Researcher: The site on this target, a C-type lectin domain-containing protein from Perciformes, features a tyrosine at the end of a helix. The binder is a nanobody, and numbering is sequential along each chain.

Target: MKGLYHNQTLKTNQLENEKDHLKAANNNLTRERDELQKLVNETTCCPNRWTQFGNSCYFISSVKENWSVSNTLCQSYDAQLVIISSKEEQEFITSFKRRTWIGLTDGEREGVWKWVDGTAPNETYWRSSQPDNMLNEDCVESSTVYNMGNWNDFRCNANVYFTCEKVLT

Starting binder: QVQLQESGGGLVQPGGSLRLSCAASGTDSNFDLAGWYRQAPGKERELVASIGIFGKTYYAESVEGRFTISRDNVKNTLYLQMNSLKPEDTAMYYCRDFLTESWGQGTQVTVSS

Modelled complex:
């Protein structure tokens, strides 16, 4: 009886020591993982198949979707339909040579264009004669025509490629 | 090329549950951006749920609170848990990997009283 109790006590102590070592190792690995994650974030890494331009990562879809689904898919990636705020960004998006939804709509109030973040557009790049304010053309695509103005208002239920943007911070 | 195979559909009574699976093969797909669509007879294919690289999910309003999308990166499998099923959920269900433009063949879900 005494020998069995003593052996159980020694085994209990051994398991507690092993638990403490594993806990310490786990804490160290967690710390190292967090430090490496911070370094990765600071070096400005875009996910695979995303392209960096300036302080953002961009995803150009390989599939066509309507505007609403396109925006939802961007949000699933913790991003949004692209917001174009400079000439340089407009030229970059156009360089992919793909008709693409951008994050501009007047669906809340006809003729009042807003980006998906709720802000009003400052610089715009409308194609000549656009927007023409036809009913049911509440969404904006950027066309493949290279020039300063290639935005077109278009039917939101049309299937078009889409471009997501994730701002790096 | 990604090849996707859906499974887990079938006939179920209203209020029942089903779990759909989508397996990817012959590819480096890991469902970093993926989703489930459905197509009811006479209707267009609609997005039901999507999931992104960090696990952020979105659901159509008609299924919010009843359906749950998930993935298992080890098994390279996408799931759709469907609870509290309604006759309106009757459709062919398709999985999709948005990085590789892949569609599955579909699995039929039929909810009938």
């Amino acid at each position: 009886m005494k020998g069995l109790y003593h052996n159980q006590t020694l085994k209990t102590n051994q398991l507690e020591n092993e638990k403490d070592h594993l806990k310490a190792a786990n804490n160290n690995l967690t710390r190292e993982r967090d430090e490496l994650q911070k370094l990765v974030n600071e070096t400005t890494c875009c996910p695979n198949r995303w392209t960096q331009f300036g302080n953002s990562c961009y995803f150009i879809s390989s599939v066509k979707e309507n505007w609403s689904v396109s925006n939802t898919l961007c949000q699933s990636y913790d991003a949004q339909l692209v917001i174009i705020s400079s000439k340089e960004e407009q030229e970059f998006i156009t360089s992919f040579k793909r008709r693409t939804w951008i994050g501009l709509t007047d669906g809340e109030r006809e003729g009042v264009w807003k980006w998906v973040d709720g802000t009003a557009p400052n610089e715009t790049y409308w194609r000549s004669s656009q927007p023409d304010n036809m009913l049911n053309e509440d969404c904006v695509e950027s066309s493949t025509v290279y020039n300063m103005g290639n935005w077109n208002d278009f039917r939101c239920n049309a299937n078009v490629y889409f471009t997501c943007e994730k701002v790096l911070t | 090329q990604v090849q996707l195979q859906e499974s887990g559909g079938g006939l179920v009574q209203p209020g029942g549950s089903l779990r759909l699976s989508c397996a990817a093969s012959g590819t480096d797909s890991n469902f970093d951006l993926a989703g489930w669509y459905r197509q009811a007879p006479g209707k267009e294919r609609e997005l039901v749920a999507s999931i992104g690289i960090f696990g952020k999910t979105y659901y159509a309003e008609s299924v919010e609170g009843r359906f749950t999308i998930s993935r298992d990166n080890v098994k390279n499998t996408l799931y759709l848990q469907m609870n509290s099923l309604k006759p309106e959920d009757t459709a062919m269900y398709y999985c999709r990997d948005f990085l590789t433009e892949s569609w599955g063949q579909g699995t039929q879900v039929t909810v009938s009283s």

Modeller: That tyrosine is the target's Y77, and the binder's L33 and I53 start out against it. The binder's CDR2 lies along that helix, while CDR3 reaches the target's R49, F59, V63 and E65. Every structure and outcome here is a computed prediction, with no lab measurement behind it.

Researcher: The binder's L99, in CDR3, rests on the target's R49 and F59 and hydrogen-bonds to R49 through its backbone. If I order L99F, should I expect better or worse binding?

Modeller: Better, as predicted, so it becomes the current lead. F99 meets the target's R49 and F59 and adds W50, probably because a broad ring suits these aromatic neighbours. The binder shifts, bringing its L33 onto the target's F59 but losing its S50 hydrogen bond to the target's S76.

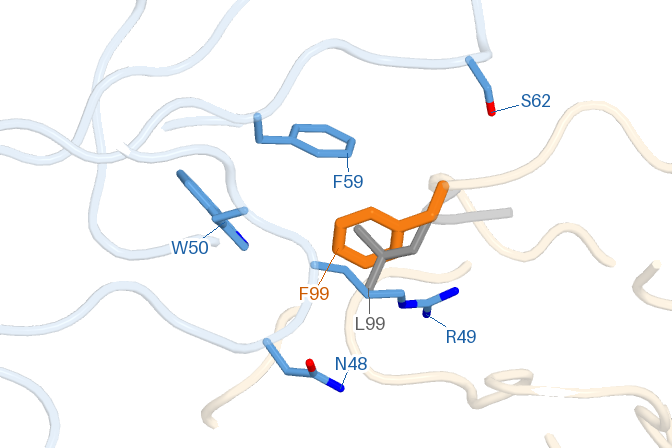
L99F near the target's R49, W50 and F59, with the old side chain gray, the new one orange and target residues blue. These views use one predicted model apiece and draw its polar contacts as dashes; the description keeps to bonds found in a majority of the models.

Researcher: The binder's Y58, in CDR2, covers the target's V69, T72 and L73, and its E101, in CDR3, pairs with the target's R98. Say I claim Y58Q/E101L binds better. Do you agree?

Modeller: I disagree; predicted binding is far worse, with no reliable placement of the binder. Losing either the ring's packing or the salt bridge could explain it.

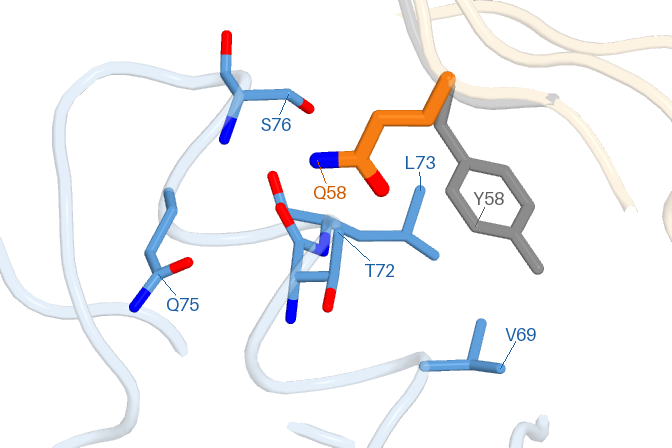
Y58Q, overlaid on the earlier pose, beside the target's V69, T72 and L73.

Researcher: In CDR2, S50 grazes the target's L73 and Y77, and G52 its S76 and Y77. Any benefit from S50G/G52K?

Modeller: None. It is a large predicted liability, and the binder finds no convincing position. Lysine may be too long so near the helix, or glycine may loosen the binder's strand.

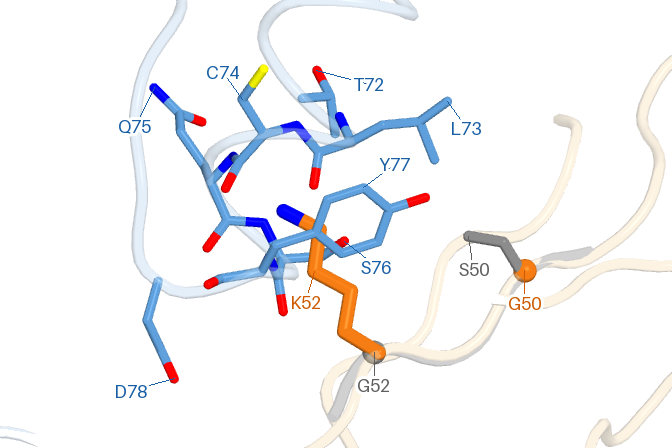
S50G/G52K, overlaid on the earlier pose, near the target's L73, S76 and Y77.

Researcher: G52 has only that faint contact, and K56, also in CDR2, leans on the target's S76. Would you anticipate weaker binding from G52A/K56R?

Modeller: No, better binding is anticipated, and this becomes the current lead. A52 sits against the target's Y77, which the binder's F98 leaves. R56 keeps the target's S76 and forms a salt bridge with its D78. A methyl filling a small gap and a longer reach to the acid could both help.

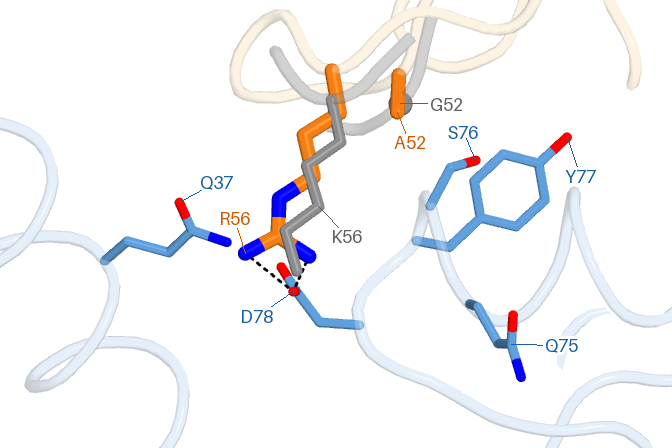
G52A/K56R beside the target's S76, Y77 and D78.

Researcher: R96, in CDR3, hydrogen-bonds to the target's S62, including its backbone. Does R96Y give the target a stronger partner?

Modeller: No, a far weaker one in the prediction, with no dependable pose. A rigid tyrosine presumably cannot reproduce arginine's charge and several hydrogen-bond donors.

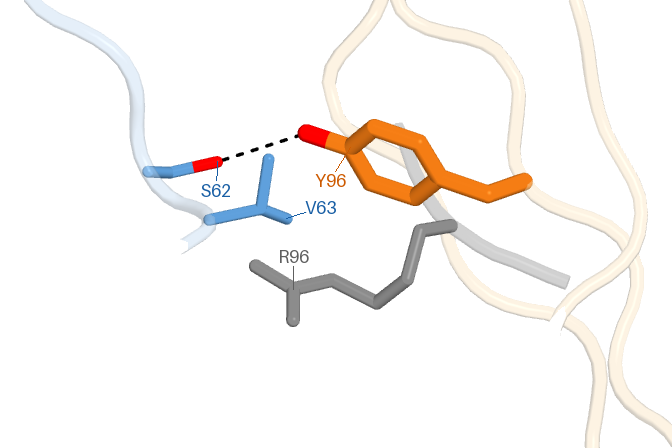
R96Y near the target's S62 and V63.

Researcher: L33, in CDR1, touches the target's F59 and Y77, while F99 covers its R49, W50 and F59. Is L33P/F99N a better or worse order than the current lead?

Modeller: Far worse, by prediction. The binder moves, P33 lands on the target's S76 and Y77, and N99 makes only a backbone hydrogen bond to its R49. Neither covers the target's F59, so lost hydrophobic packing is a plausible cause.

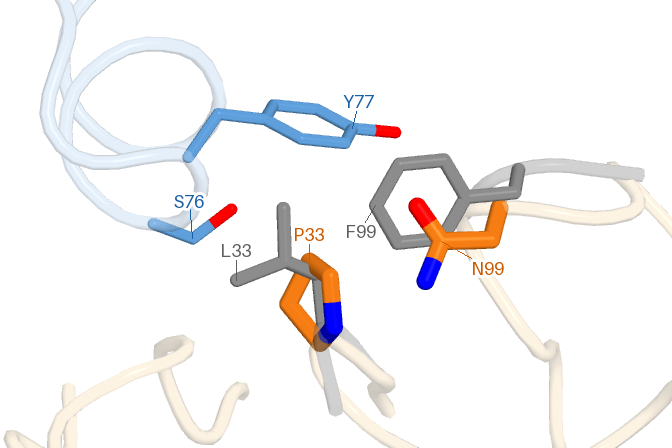
L33P/F99N, with the old binder overlaid on the new pose and the target's S76 and Y77 drawn.

Researcher: R56 contacts the target's S76 and D78, and E101 its S62 and R98. Suppose I claim R56K/E101L is an improvement.

Modeller: I disagree; modelled binding falls sharply and no pose is trustworthy. Earlier leads tolerate lysine at 56, which casts suspicion on E101L, though that substitution is never tested alone.

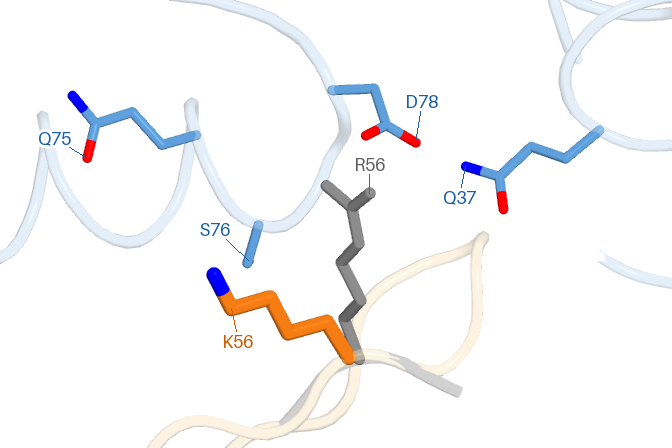
R56K, overlaid on the earlier pose, near the target's S76 and D78.

Researcher: Does F99I/E101P bring any benefit? It replaces the ring on the target's R49, W50 and F59, and the acid by its S62 and R98.

Modeller: None; it is a severe predicted liability, and the binder's placement becomes uncertain. Isoleucine offers less flat surface, while proline removes a charge and constrains CDR3. Either might be responsible.

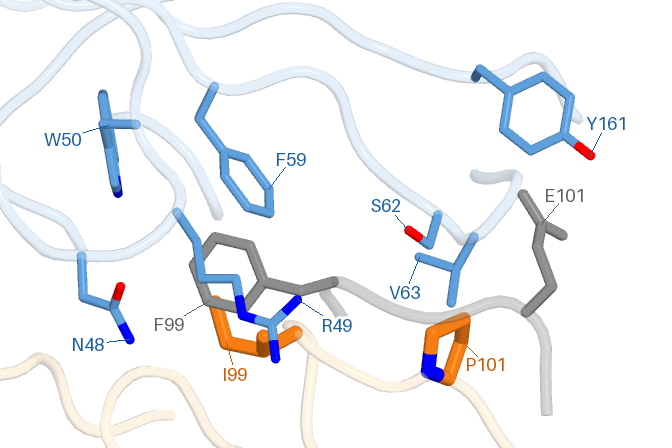
F99I/E101P near the target's R49, W50, F59 and S62.

Researcher: In CDR2, T57 makes no lasting contact, while Y58 lies over the target's V69, T72 and L73. Should I anticipate weaker binding from T57A/Y58L?

Modeller: No, far better binding is anticipated, making this the current lead. A57 stays off the target, and L58 nestles against its T72, Q75 and S76. The binder resettles: its D32 pairs with the target's R49, its framework L47 reaches V69, and its L33 trades F59 for L73. A compact leucine may seat better on the helix, but the two substitutions aren't separated.

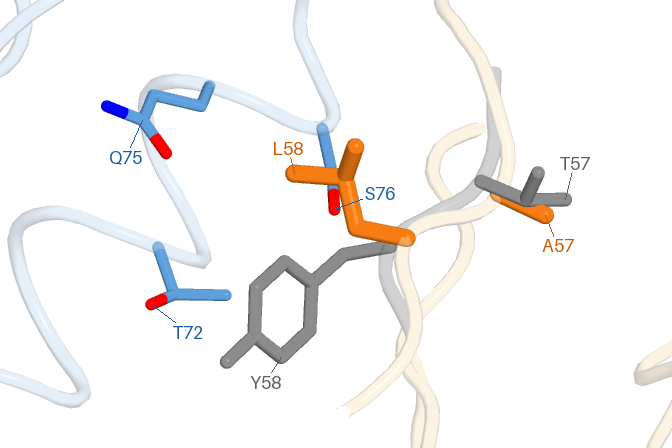
T57A/Y58L, with the old binder overlaid on the new pose, beside the target's T72, Q75 and S76.

Researcher: I53, in CDR2, now has no consistent contact. Does I53V make a stronger partner?

Modeller: No, an equivalent one in the model, so the current lead stays. V53 only brushes the target's Y77, so dropping one carbon seems to matter little.

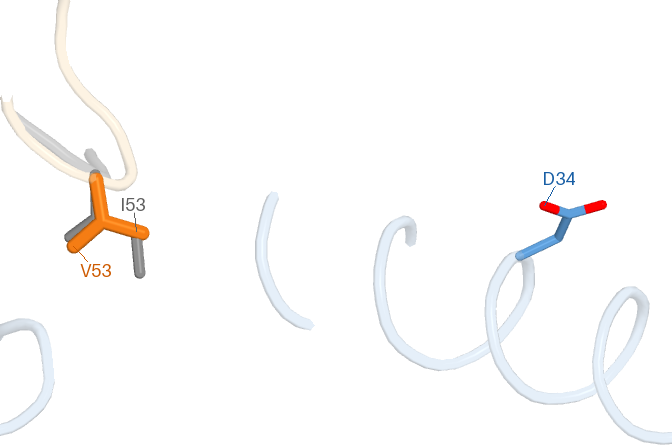
I53V with the target's D34.

Researcher: S50 now hydrogen-bonds to the target's S76, and F54, in CDR2, rests on its P47. Before I order S50N/F54L, does it look better or worse?

Modeller: Worse; predicted binding drops. N50 keeps the hydrogen bond and adds contact with the target's L73, but L54 loses P47. The cost could be that loss, or crowding by the larger asparagine.

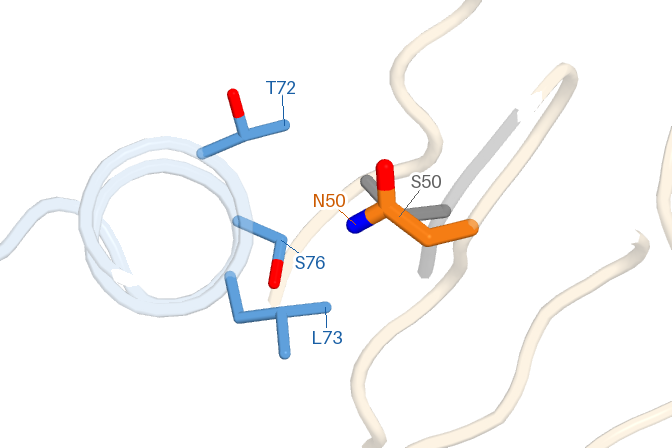
S50N beside the target's T72, L73 and S76.

Researcher: I53 is still free of the target, and R96 now forms a salt bridge with the target's E65. Do you agree that I53H/R96K binds better?

Modeller: No, it is predicted to bind far worse. In a shifted pose, H53 reaches the target's Y77, and K96 meets its S62 and V63 instead of E65. The binder's S50 and R56 lose their hydrogen bonds to the target's S76. Charge alone may not suffice at 96, though histidine could share the blame.

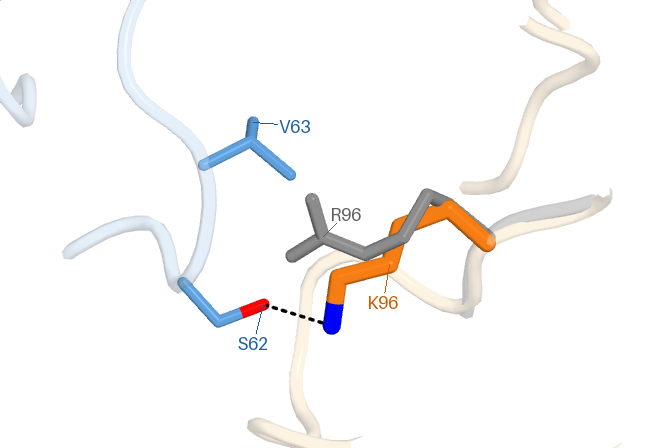
R96K, with the old binder overlaid on the new pose, near the target's S62 and V63.

Researcher: N30, in CDR1, has no stable contact in the current lead. Anything to gain from N30S?

Modeller: No predicted benefit and no harm, so it isn't kept. S30 also stays clear of the target, which probably explains the tolerance.

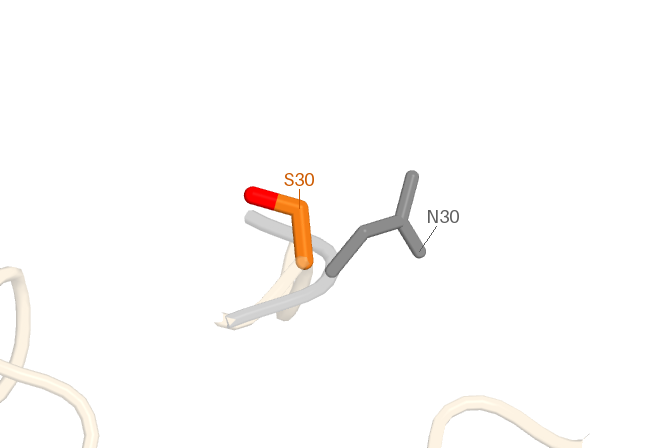
N30S, with the old binder overlaid on the new pose and no target residue close enough to draw.

Researcher: F54 touches the target's P47. Would you expect F54I to bind less well?

Modeller: No, comparable binding is expected, and the current lead stands. I54 holds the target's P47 and adds its W50 and Y77. A ring seems unnecessary here, and the extra contacts bring no evident gain.

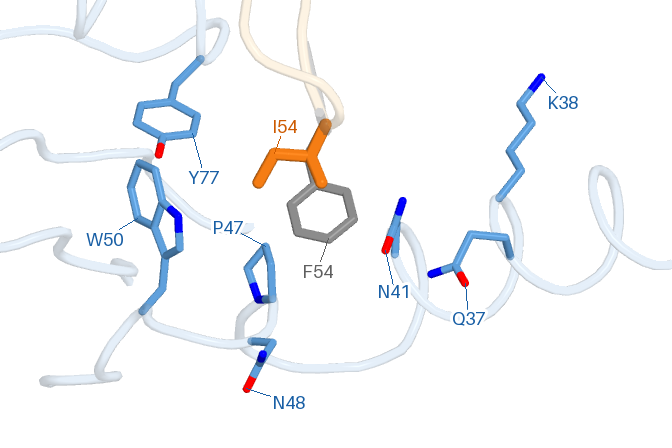
F54I near the target's P47, W50 and Y77.

Researcher: S29, in CDR1, skims the target's R49, and L58 lies on its T72, Q75 and S76. Is S29Y/L58N a stronger partner?

Modeller: No, a far weaker one, as modelled. Y29 still hardly reaches the target's R49. N58 hydrogen-bonds to the target's S76 but gives up the packing, and the binder shifts, breaking its S50 bond to that serine. I suspect the loss of leucine's nonpolar surface, though it isn't isolated.

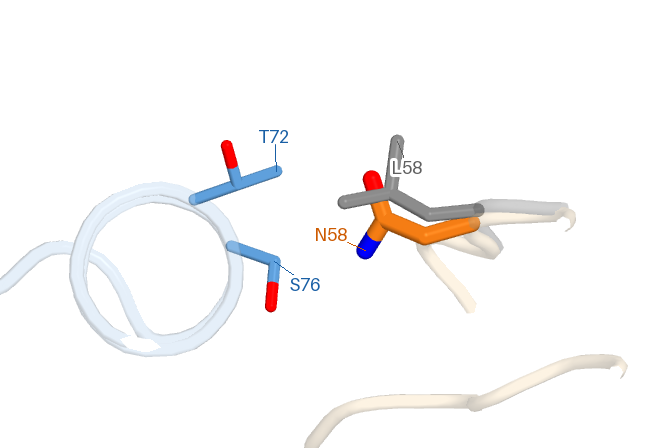
L58N, with the old binder overlaid on the new pose, near the target's T72 and S76.

Researcher: F98, in CDR3, presses on the target's V63, E65 and L73. If I order F98A, is binding likely to be better or worse?

Modeller: Far worse, by prediction. A98 scarcely reaches the target's F59, S62 and V63, and the binder's E101 loses its hydrogen bond to the target's K64 backbone. Removing the ring probably leaves a gap that new CDR1 hydrogen bonds cannot offset.

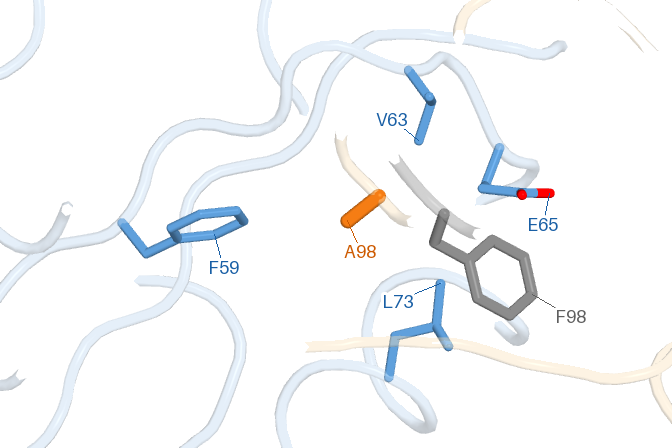
F98A near the target's F59, V63, E65 and L73.

Researcher: Which design comes out best overall?

Modeller: The one carrying G52A/K56R/T57A/Y58L/L99F, with a confidently modelled interface and far better predicted binding than the start.

Final binder: QVQLQESGGGLVQPGGSLRLSCAASGTDSNFDLAGWYRQAPGKERELVASIAIFGRALYAESVEGRFTISRDNVKNTLYLQMNSLKPEDTAMYYCRDFFTESWGQGTQVTVSS

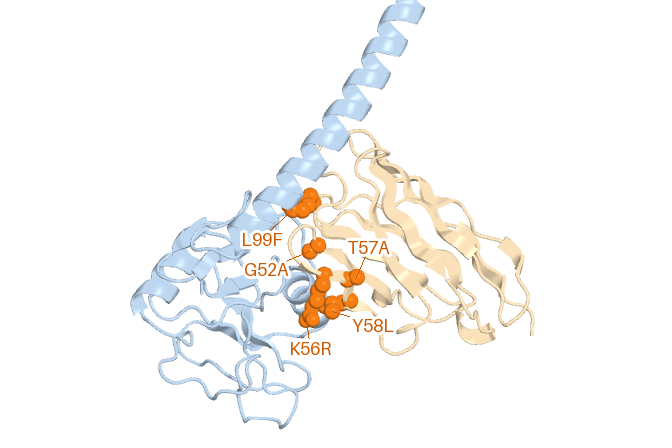
The final complex, with the target pale blue, the binder pale orange and side chains that differ from the start as orange spheres.

Researcher: So what does this target want from a binder?

Modeller: The predictions favor two aromatic rings in CDR3: F98 against the target's V63 and L73, and F99 against its R49 and F59. Along the target's helix, they favor a nonpolar L58 on T72, Q75 and S76, a small A52 and a hydrophobic L33 on Y77, and S50 hydrogen-bonding to S76. The binder's framework helps, with L47 on the target's V69 and Y37 bonding to its E65.

Around that packing, charges are complementary: the binder's R96, R56 and D32 pair with the target's E65, D78 and R49, respectively. The binder's positions 30, 53 and 54 tolerate at least one modest change each.

The clearest things to avoid, on these predictions, are alanine at the binder's 98 and tyrosine at 96. Polar amides at 58 or 99, lysine at 52 or 96, proline at 33 and replacing E101 also look unfavorable, although each appears only alongside another substitution.